The target is the lactose-specific IIa component of the PTS system from Clostridium thermobutyricum.

Target sequence: MEEVILNLMAHSGEAKSYAMEAINASKNNRFEKSEYLLQKANEELAYAQLSQSTLMQNEKNDSSLKISLLSVQAQDQLMTSMFLIDVAKELISLYLKIN

Starting antibody Fv, with its heavy (HC) and light (LC) chains each numbered sequentially: VH: QVQLVQSGSELKKPGASVKVSCKASEYPFALLILNWVKQAPGQGFEWMGWIIASQGLPTYAQGFTGRFVFSLDTSVSTAYLQISSLKAEDTATYYCANQQDHAIQYWGQGTTVTVSS VL: DVVMTQTPPSLPVNPGEPASISCRSSQSLLDDRGKIELHWYLQKPGQSPQLLIYKVSNRASGVPDRFSGSGSGTDFTLKISWVEAEDVGVYFCSQRLDRHITFGGGTKLEIK

Folding the sequences together gives this model.
């Protein structure tokens, strides 16, 4: 259980990091690198979503499980990573247009 | 462990289209990172790209951006590779494969497409 | 794209003897985070590929410890400490740096 939550947080963090690197690469006109970094961000997001699915299944199978502050924080990290990736896509598109 | 079962072999004429299916089981379909890989007869592998099922985001390798389309049907847990305007050079075995742990790990059995006049 | 050169293209080996397969990349596979995505696959006759080694040296689940991977930069090696009859097939390396995935040309391992 704790391992699943830690994986969710770790993959969410990696997704955010790759998304920021993708934005930065596009600012420097490195658009092939930016596309690759965004692919890596989406890959990490998929791993985080797999961890979330595992967490949700465990809670469904064990009705005695309680929501912990750590699990809420992990879900928040996932949601923020999804948002950042969406913003990164828009920013990269903008940089493409102004060059 | 994901199980990937592909559609059967196809014999096609140049100019036709083919749609290869890849049905997934034993794994949440929406979480698949599905890669498509081409192996021409007697040759090595050529990565065609991938599609992330949860995001519906196809990425195509260079050389596979035109006549090749990755798609999904979540209602039947199936991914598709469509190849239009078939050429003799498209004769190959096509694999779908799930990516885990940063590597392409679990492969379907392959679908052989033969294009001959 | 990064070109992967595999040697030898054919490798006849007696059962019980060691085998070594080399992959060389056209550029360093070390990414900005100090990681290398270099993987090894075996395709047995009539079968789809199976993952043997991922990230240079990590054995995939169920792979015997007679298989080992090593290397850095541009030069990578798959070693089989003793060859068994079931090891027959074509071995491929693959890489992912800042670009698309590319594969080596393959090494056909055969029993003498």
């Amino acid at each position: 259980m704790e391992e699943v939550i830690l994986n969710l947080m770790a993959h969410s963090g990696e997704a955010k990091s790759y998304a920021m690197e993708a934005i930065n690469a596009s600012k420097n006109n490195r658009f092939e690198k930016s596309e690759y970094l965004l692919q890596k961000a989406n890959e990490e997001l998929a791993y985080a979503q797999l961890s979330q699915s595992t967490l949700m299944q465990n809670e469904k199978n064990d009705s005695s499980l309680k929501i912990s502050l750590l699990s809420v924080q992990a879900q928040d990290q996932l949601m923020t990573s999804m948002f950042l990736i969406d913003v990164a896509k828009e920013l990269i598109s903008l940089y493409l247009k102004i060059n | 462990q994901v199980q990937l079962v592909q559609s059967g072999s196809e014999l096609k004429k140049p100019g036709a289209s083919v749609k290869v299916s890849c049905k997934a089981s034993e794994y949440p379909f929406a979480l698949l990172i599905l890669n498509w890989v081409k192996q021409a007869p007697g040759q090595g592998f050529e990565w065609m790209g991938w599609i992330i099922a949860s995001q519906g985001l196809p990425t195509y390798a260079q050389g596979f951006t035109g006549r090749f389309v990755f798609s999904l049907d979540t209602s039947v847990s199936t991914a598709y590779l469509q190849i239009s305007s078939l050429k003799a050079e498209d004769t190959a075995t096509y694999y779908c494969a799930n990516q885990q742990d940063h590597a392409i790990q679990y492969w379907g059995q392959g679908t052989t497409v033969t294009v001959s006049s | 794209d990064v070109v992967m050169t595999q040697t030898p293209p054919s490798l006849p080996v007696n059962p019980g003897e060691p085998a070594s397969i080399s992959c060389r990349s056209s550029q360093s596979l070390l990414d900005d985070r100090g990681k290398i995505e270099l993987h090894w696959y075996l395709q047995k006759p009539g079968q789809s590929p199976q993952l043997l080694i991922y990230k240079v040296s990590n054995r995939a689940s169920g792979v015997p410890d007679r298989f080992s991977g090593s290397g850095s930069g541009t030069d990578f090696t798959l070693k089989i400490s003793w060859v068994e009859a079931e090891d027959v097939g074509v071995y491929f390396c693959s890489q992912r740096l800042d670009r698309h995935i590319t594969f080596g040309g393959g090494t056909k391992l055969e029993i003498k």

All structures and outcomes here come from computation rather than measurement.

## Mutant 1

What does HC Gln99 to His do to predicted binding? Nothing, or nearly so. Histidine preserves glutamine's hydrogen bond to target Glu43 and also rests against that residue, while HC Ile33 and HC His102 give up contacts around target Tyr47. Gains and losses may cancel. The starting design remains the running best.

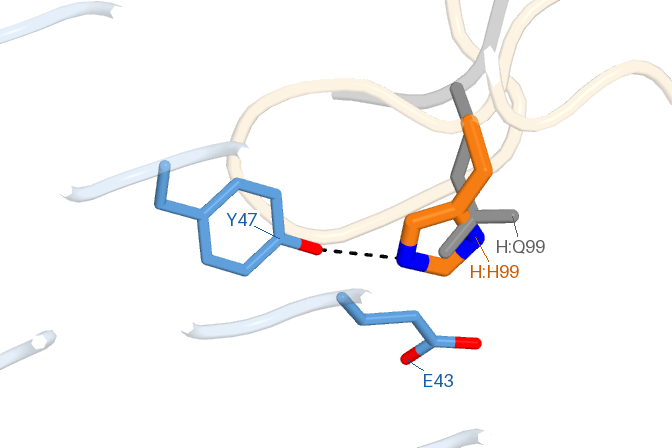
HC Gln99 to His, with the old side chain in gray, the new one in orange, and target Glu43 and Tyr47 in blue. In every panel, a dashed line is a polar contact in that particular model; the description keeps to bonds found in a majority of the models.

## Mutant 2

How do HC Asp101 to Thr and LC Arg33 to Tyr affect complex formation? It is predicted to be disfavoured, and neither is kept. Asp101 only grazes target Tyr47, whereas Arg33 forms salt bridges with target Glu14 and Glu21. Losing that positive charge is a plausible cause, but the mutant cannot be placed reliably on the target, so its contacts are unknown.

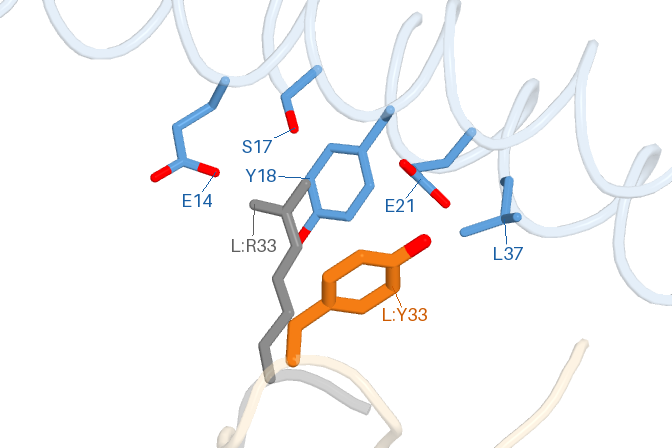
LC Arg33 to Tyr, beside target Glu14, Ser17, Tyr18 and Glu21.

## Mutant 3

Would you expect HC His102 to Tyr with LC Leu97 to His to destabilise the complex? No, it is predicted to be greatly stabilised. Tyr102 keeps the backbone hydrogen bond to target Tyr47, trades a hydrogen bond to target Glu43 for one to Glu44, and lies against all these residues. His97 loses leucine's backbone hydrogen bond to target Tyr36. The larger ring seems the likelier source of the gain, though neither substitution is tested alone. Both enter the running best.

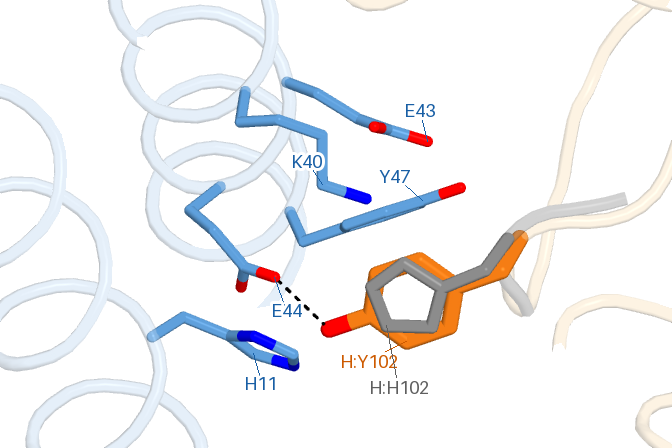
HC His102 to Tyr, with target Glu43, Glu44 and Tyr47.

## Mutant 4

What word describes predicted binding after HC Gln55 to Met and LC Arg33 to Tyr? Decline. Methionine touches target Gln39 and Asn42 but loses glutamine's hydrogen bond to the Asn42 backbone. Tyrosine still meets target Tyr18 and hydrogen-bonds to Glu21, yet a neutral ring cannot replace arginine's salt bridges. Either polar loss could matter, and the pair is dropped.

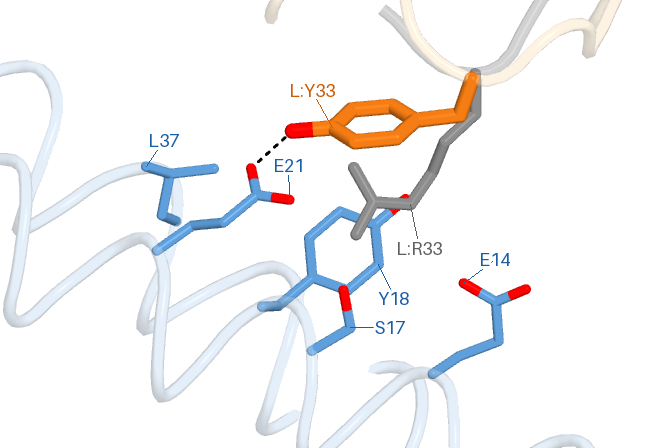
LC Arg33 to Tyr, near target Glu14, Tyr18 and Glu21.

## Mutant 5

What happens to complex formation with LC Arg96 to Tyr? It is predicted to be strongly disfavoured, so the running best stands. Arginine sits near the like charge of target Lys40 but forms a salt bridge with target Glu43. Tyrosine would remove both the repulsion and the attraction. With no dependable model of this complex, the cause stays uncertain.

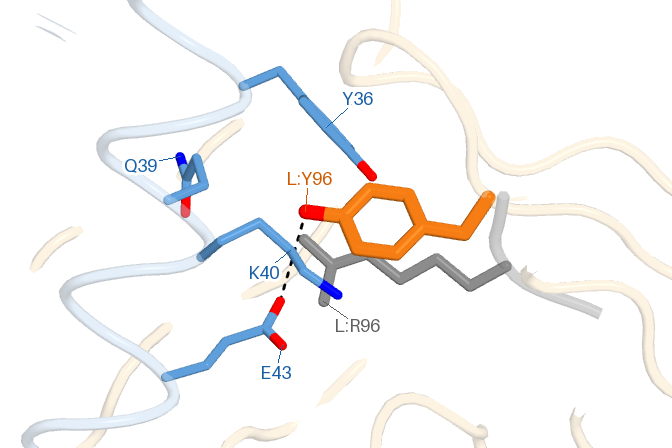
LC Arg96 to Tyr, with target Tyr36, Gln39, Lys40 and Glu43.

## Mutant 6

Is LC Asp98 to Thr likely to destabilise the complex? No, the prediction is a more stable complex, and Thr98 joins the running best. Either side chain only brushes target Tyr36. Elsewhere, LC Asp32 gains a salt bridge with target Lys33 and LC Arg99 a backbone hydrogen bond to target Gln39. The benefit may be indirect, with removal of a negative charge letting the LC loops settle against an acid-rich surface.

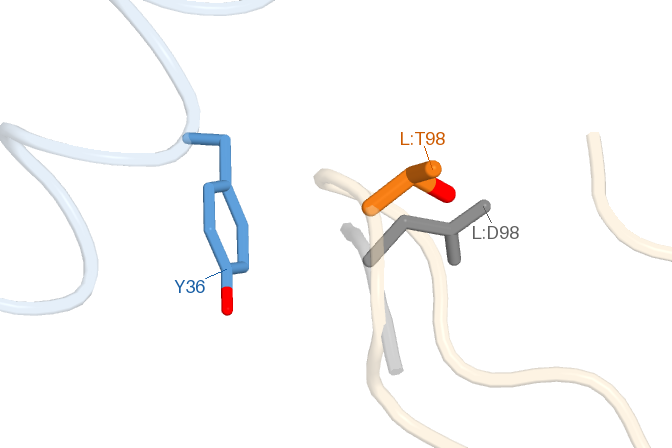
LC Asp98 to Thr, beside target Tyr36.

## Mutant 7

How would you sum up HC Leu31 to Ile, LC Arg33 to Pro and LC Thr98 to Asp? A steep decline in predicted binding. Isoleucine keeps leucine's contact with target Leu50, but proline supplies none of arginine's bonds to target Glu14, Ser17, Tyr18 and Glu21. Asp98 also reverses the preceding gain. Both LC substitutions probably contribute, and nothing is carried forward.

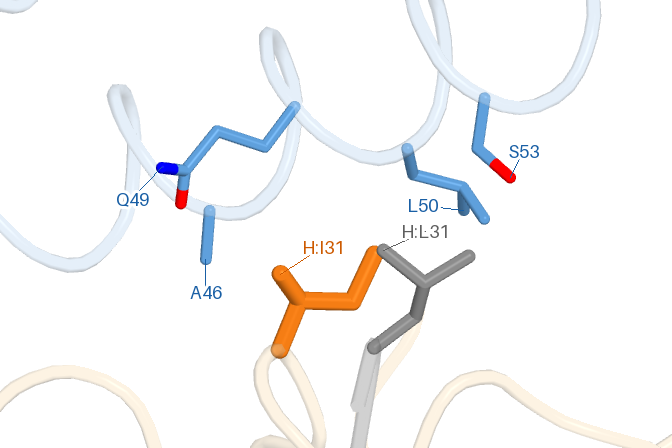
HC Leu31 to Ile, with target Gln49, Leu50 and Ser53.

## Mutant 8

What do you predict for complex formation after HC Tyr27 to Met? The computation disfavours it, and Tyr27 stays. Both residues only skim target Leu50, so the local contacts explain little. Farther away, LC Asp32 loses its salt bridge with target Lys33 and LC Arg96 its hydrogen bond to target Gln39, suggesting a shift in how the antibody sits.

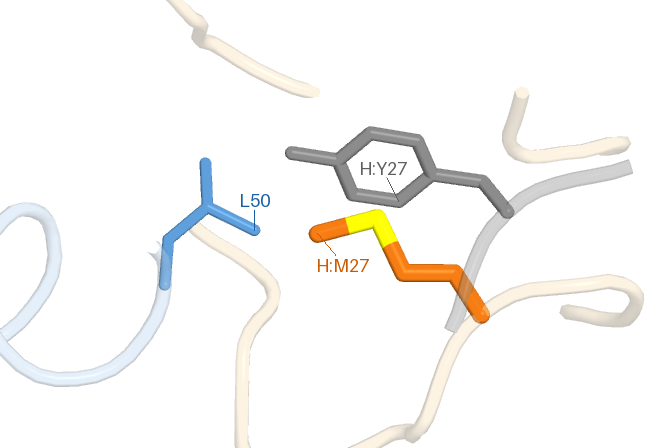
HC Tyr27 to Met, beside target Leu50.

## Mutant 9

Would HC Ser54 to Tyr, HC Tyr102 to Lys and LC Asp32 to Trp destabilise the complex? Yes, severely, according to the prediction, and all are discarded. They remove the serine that hydrogen-bonds to target Gln49, the ring against target Tyr47 and the charge paired with target Lys33. Added bulk may also crowd the interface, but no trustworthy structure emerges to check this.

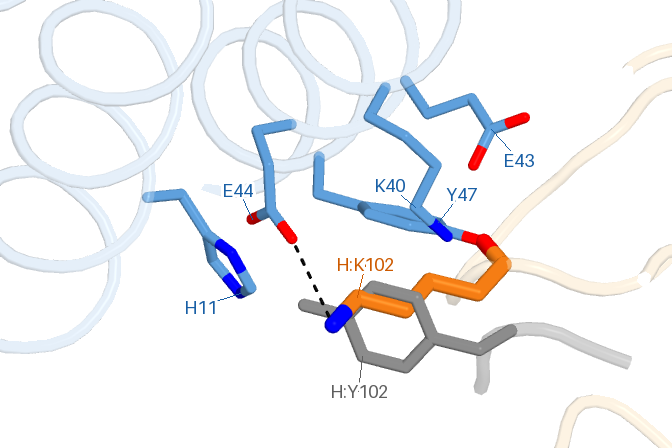
HC Tyr102 to Lys, with target Glu43, Glu44 and Tyr47.

## Mutant 10

Briefly, what is the consequence of HC Ile33 to Thr? A large drop in predicted binding. Isoleucine nestles against target Ala46 and Tyr47. The mutant's placement is uncertain, but the smaller, more polar threonine probably covers this hydrophobic patch poorly. Ile33 is retained.

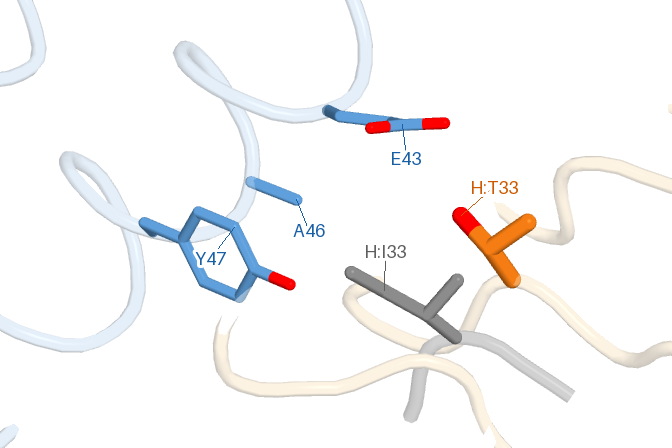
HC Ile33 to Thr, near target Glu43, Ala46 and Tyr47.

## Mutant 11

How does complex formation respond to HC Ser54 to Ala? It is predicted to be essentially unaffected. Removing the hydroxyl removes the hydrogen bond to target Gln49, which apparently adds little, perhaps because water can take its place. The running best keeps serine.

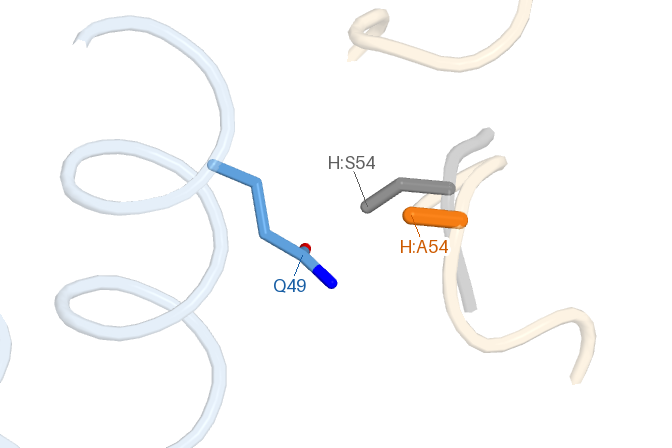
HC Ser54 to Ala, beside target Gln49.

## Mutant 12

Should HC Leu31 to Gly, HC Tyr102 to Phe and LC His97 to Leu destabilise the complex? Yes, it is predicted to be less stable, and none is adopted. Phenylalanine still lies against target Glu44 and Tyr47 but lacks the hydroxyl to bond with Glu44. Glycine gives up packing against target Leu50 and Ser53, while LC residue 97 stays marginal to target Tyr36. The missing hydroxyl may matter, though its effect is not isolated.

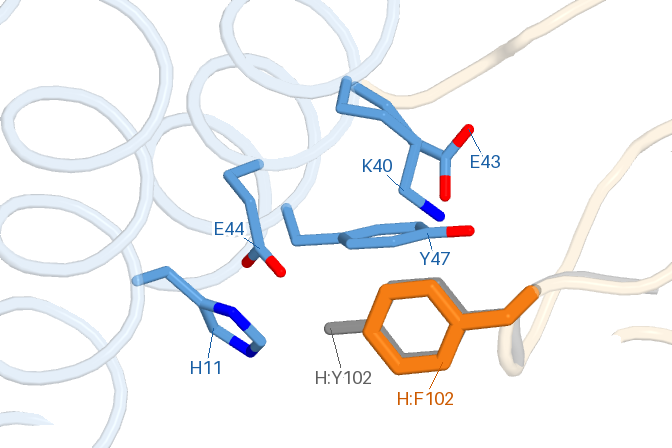
HC Tyr102 to Phe, with target Glu43, Glu44 and Tyr47.

## Mutant 13

In short, what follows from LC Arg33 to Ile and LC Thr98 to Val? Much weaker predicted binding, so the running best is unchanged. Isoleucine touches target Ser17 and Tyr18 but offers no charge to Glu14 and Glu21. Valine, like threonine, hardly reaches target Tyr36. The lost salt bridges are the likelier explanation, although LC position 98 may act indirectly.

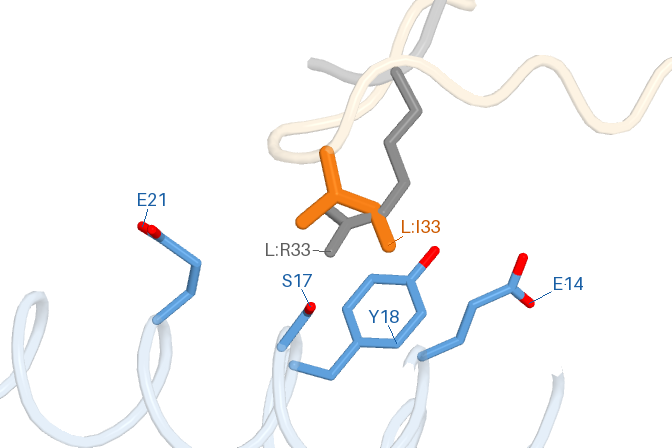
LC Arg33 to Ile, with target Glu14, Ser17, Tyr18 and Glu21.

## Mutant 14

How do HC Leu31 to Gly, HC Ala53 to Pro and LC Arg96 to Tyr affect complex formation? It is predicted to be favoured, and all three enter the running best. Tyr96 keeps arginine's contacts with target Tyr36 and Gln39, loses the salt bridge to Glu43, and packs against Lys40 without charge repulsion. Gly31 sheds leucine's packing, but HC Tyr27 now meets target Leu50. Pro53, like alanine, makes no lasting contact and may act through loop shape.

Tyr96 alone fares very poorly in mutant 5, so its effect seems to depend on its surroundings, which now include LC Thr98 and both HC substitutions. No single change can take the credit.

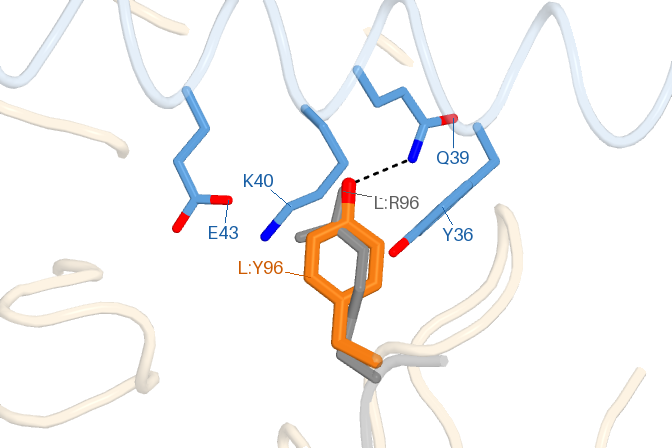
LC Arg96 to Tyr, beside target Tyr36, Gln39, Lys40 and Glu43.

## Mutant 15

Would you expect HC Ile33 to Phe and HC Gln55 to Trp to destabilise the complex? Yes, the predicted loss is large, and neither is kept. Ile33 fits against target Glu43, Ala46 and Tyr47, while Gln55 hydrogen-bonds to the backbone of target Asn42 and touches Leu45. Large rings may not fit these sites, though the mutant's modelled position is too uncertain to tell.

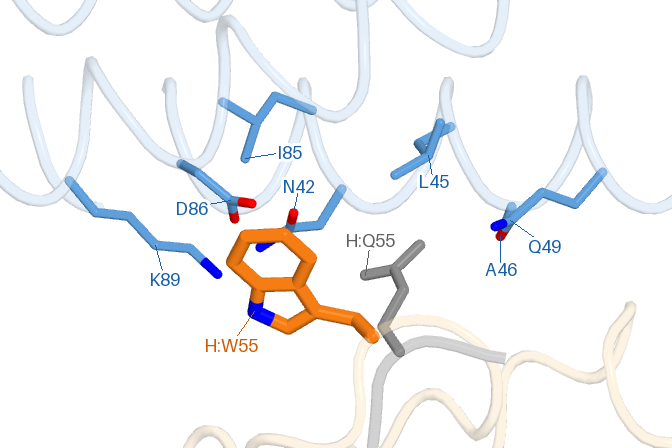
HC Gln55 to Trp, overlaid on the earlier design's pose, with target Asn42, Leu45, Ala46 and Gln49.

## What the predictions favour

The overall best is mutant 14, predicted to bind far better than the start. It carries HC Leu31 to Gly, Ala53 to Pro and His102 to Tyr, plus LC Arg96 to Tyr, Leu97 to His and Asp98 to Thr.

Final sequence: VH: QVQLVQSGSELKKPGASVKVSCKASEYPFAGLILNWVKQAPGQGFEWMGWIIPSQGLPTYAQGFTGRFVFSLDTSVSTAYLQISSLKAEDTATYYCANQQDYAIQYWGQGTTVTVSS VL: DVVMTQTPPSLPVNPGEPASISCRSSQSLLDDRGKIELHWYLQKPGQSPQLLIYKVSNRASGVPDRFSGSGSGTDFTLKISWVEAEDVGVYFCSQYHTRHITFGGGTKLEIK

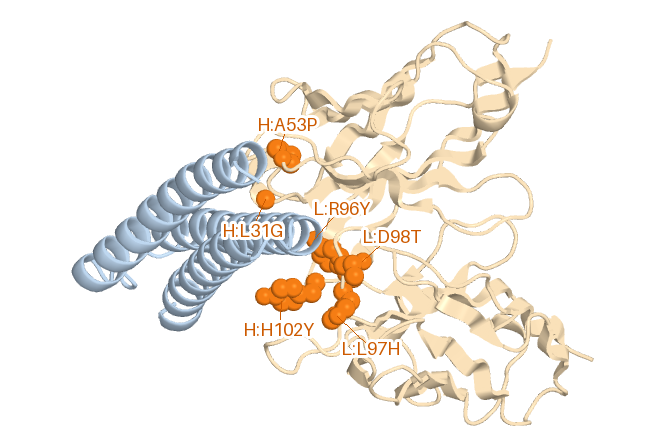
The final complex, with the target in pale blue, the binder in pale orange and the substituted side chains as orange spheres.

The predictions favour a medium-sized hydrophobic residue at HC 33 against target Ala46 and Tyr47, and a hydroxyl-bearing ring at HC 102 against target Glu44 and Tyr47. They also favour complementary charge: every mutant lacking LC Arg33, the partner of target Glu14 and Glu21, fares worse, although each carries other substitutions. LC Asp32 and Glu37 likewise pair with target Lys33 and Lys40.

Polar side chains appear to suit HC 55 and HC 99, which bond to target Asn42 and Glu43 respectively. Threonine is preferred to aspartate at LC 98, and tyrosine to methionine at HC 27, while HC 54 accepts serine or alanine. Tyrosine at LC 96 is favoured only alongside other substitutions. The predictions argue against losing the charge at LC 33, replacing HC Tyr102, putting a small polar residue at HC 33, or adding bulky rings at HC 33, 54 or 55 or LC 32, though those rings are tried only in combination.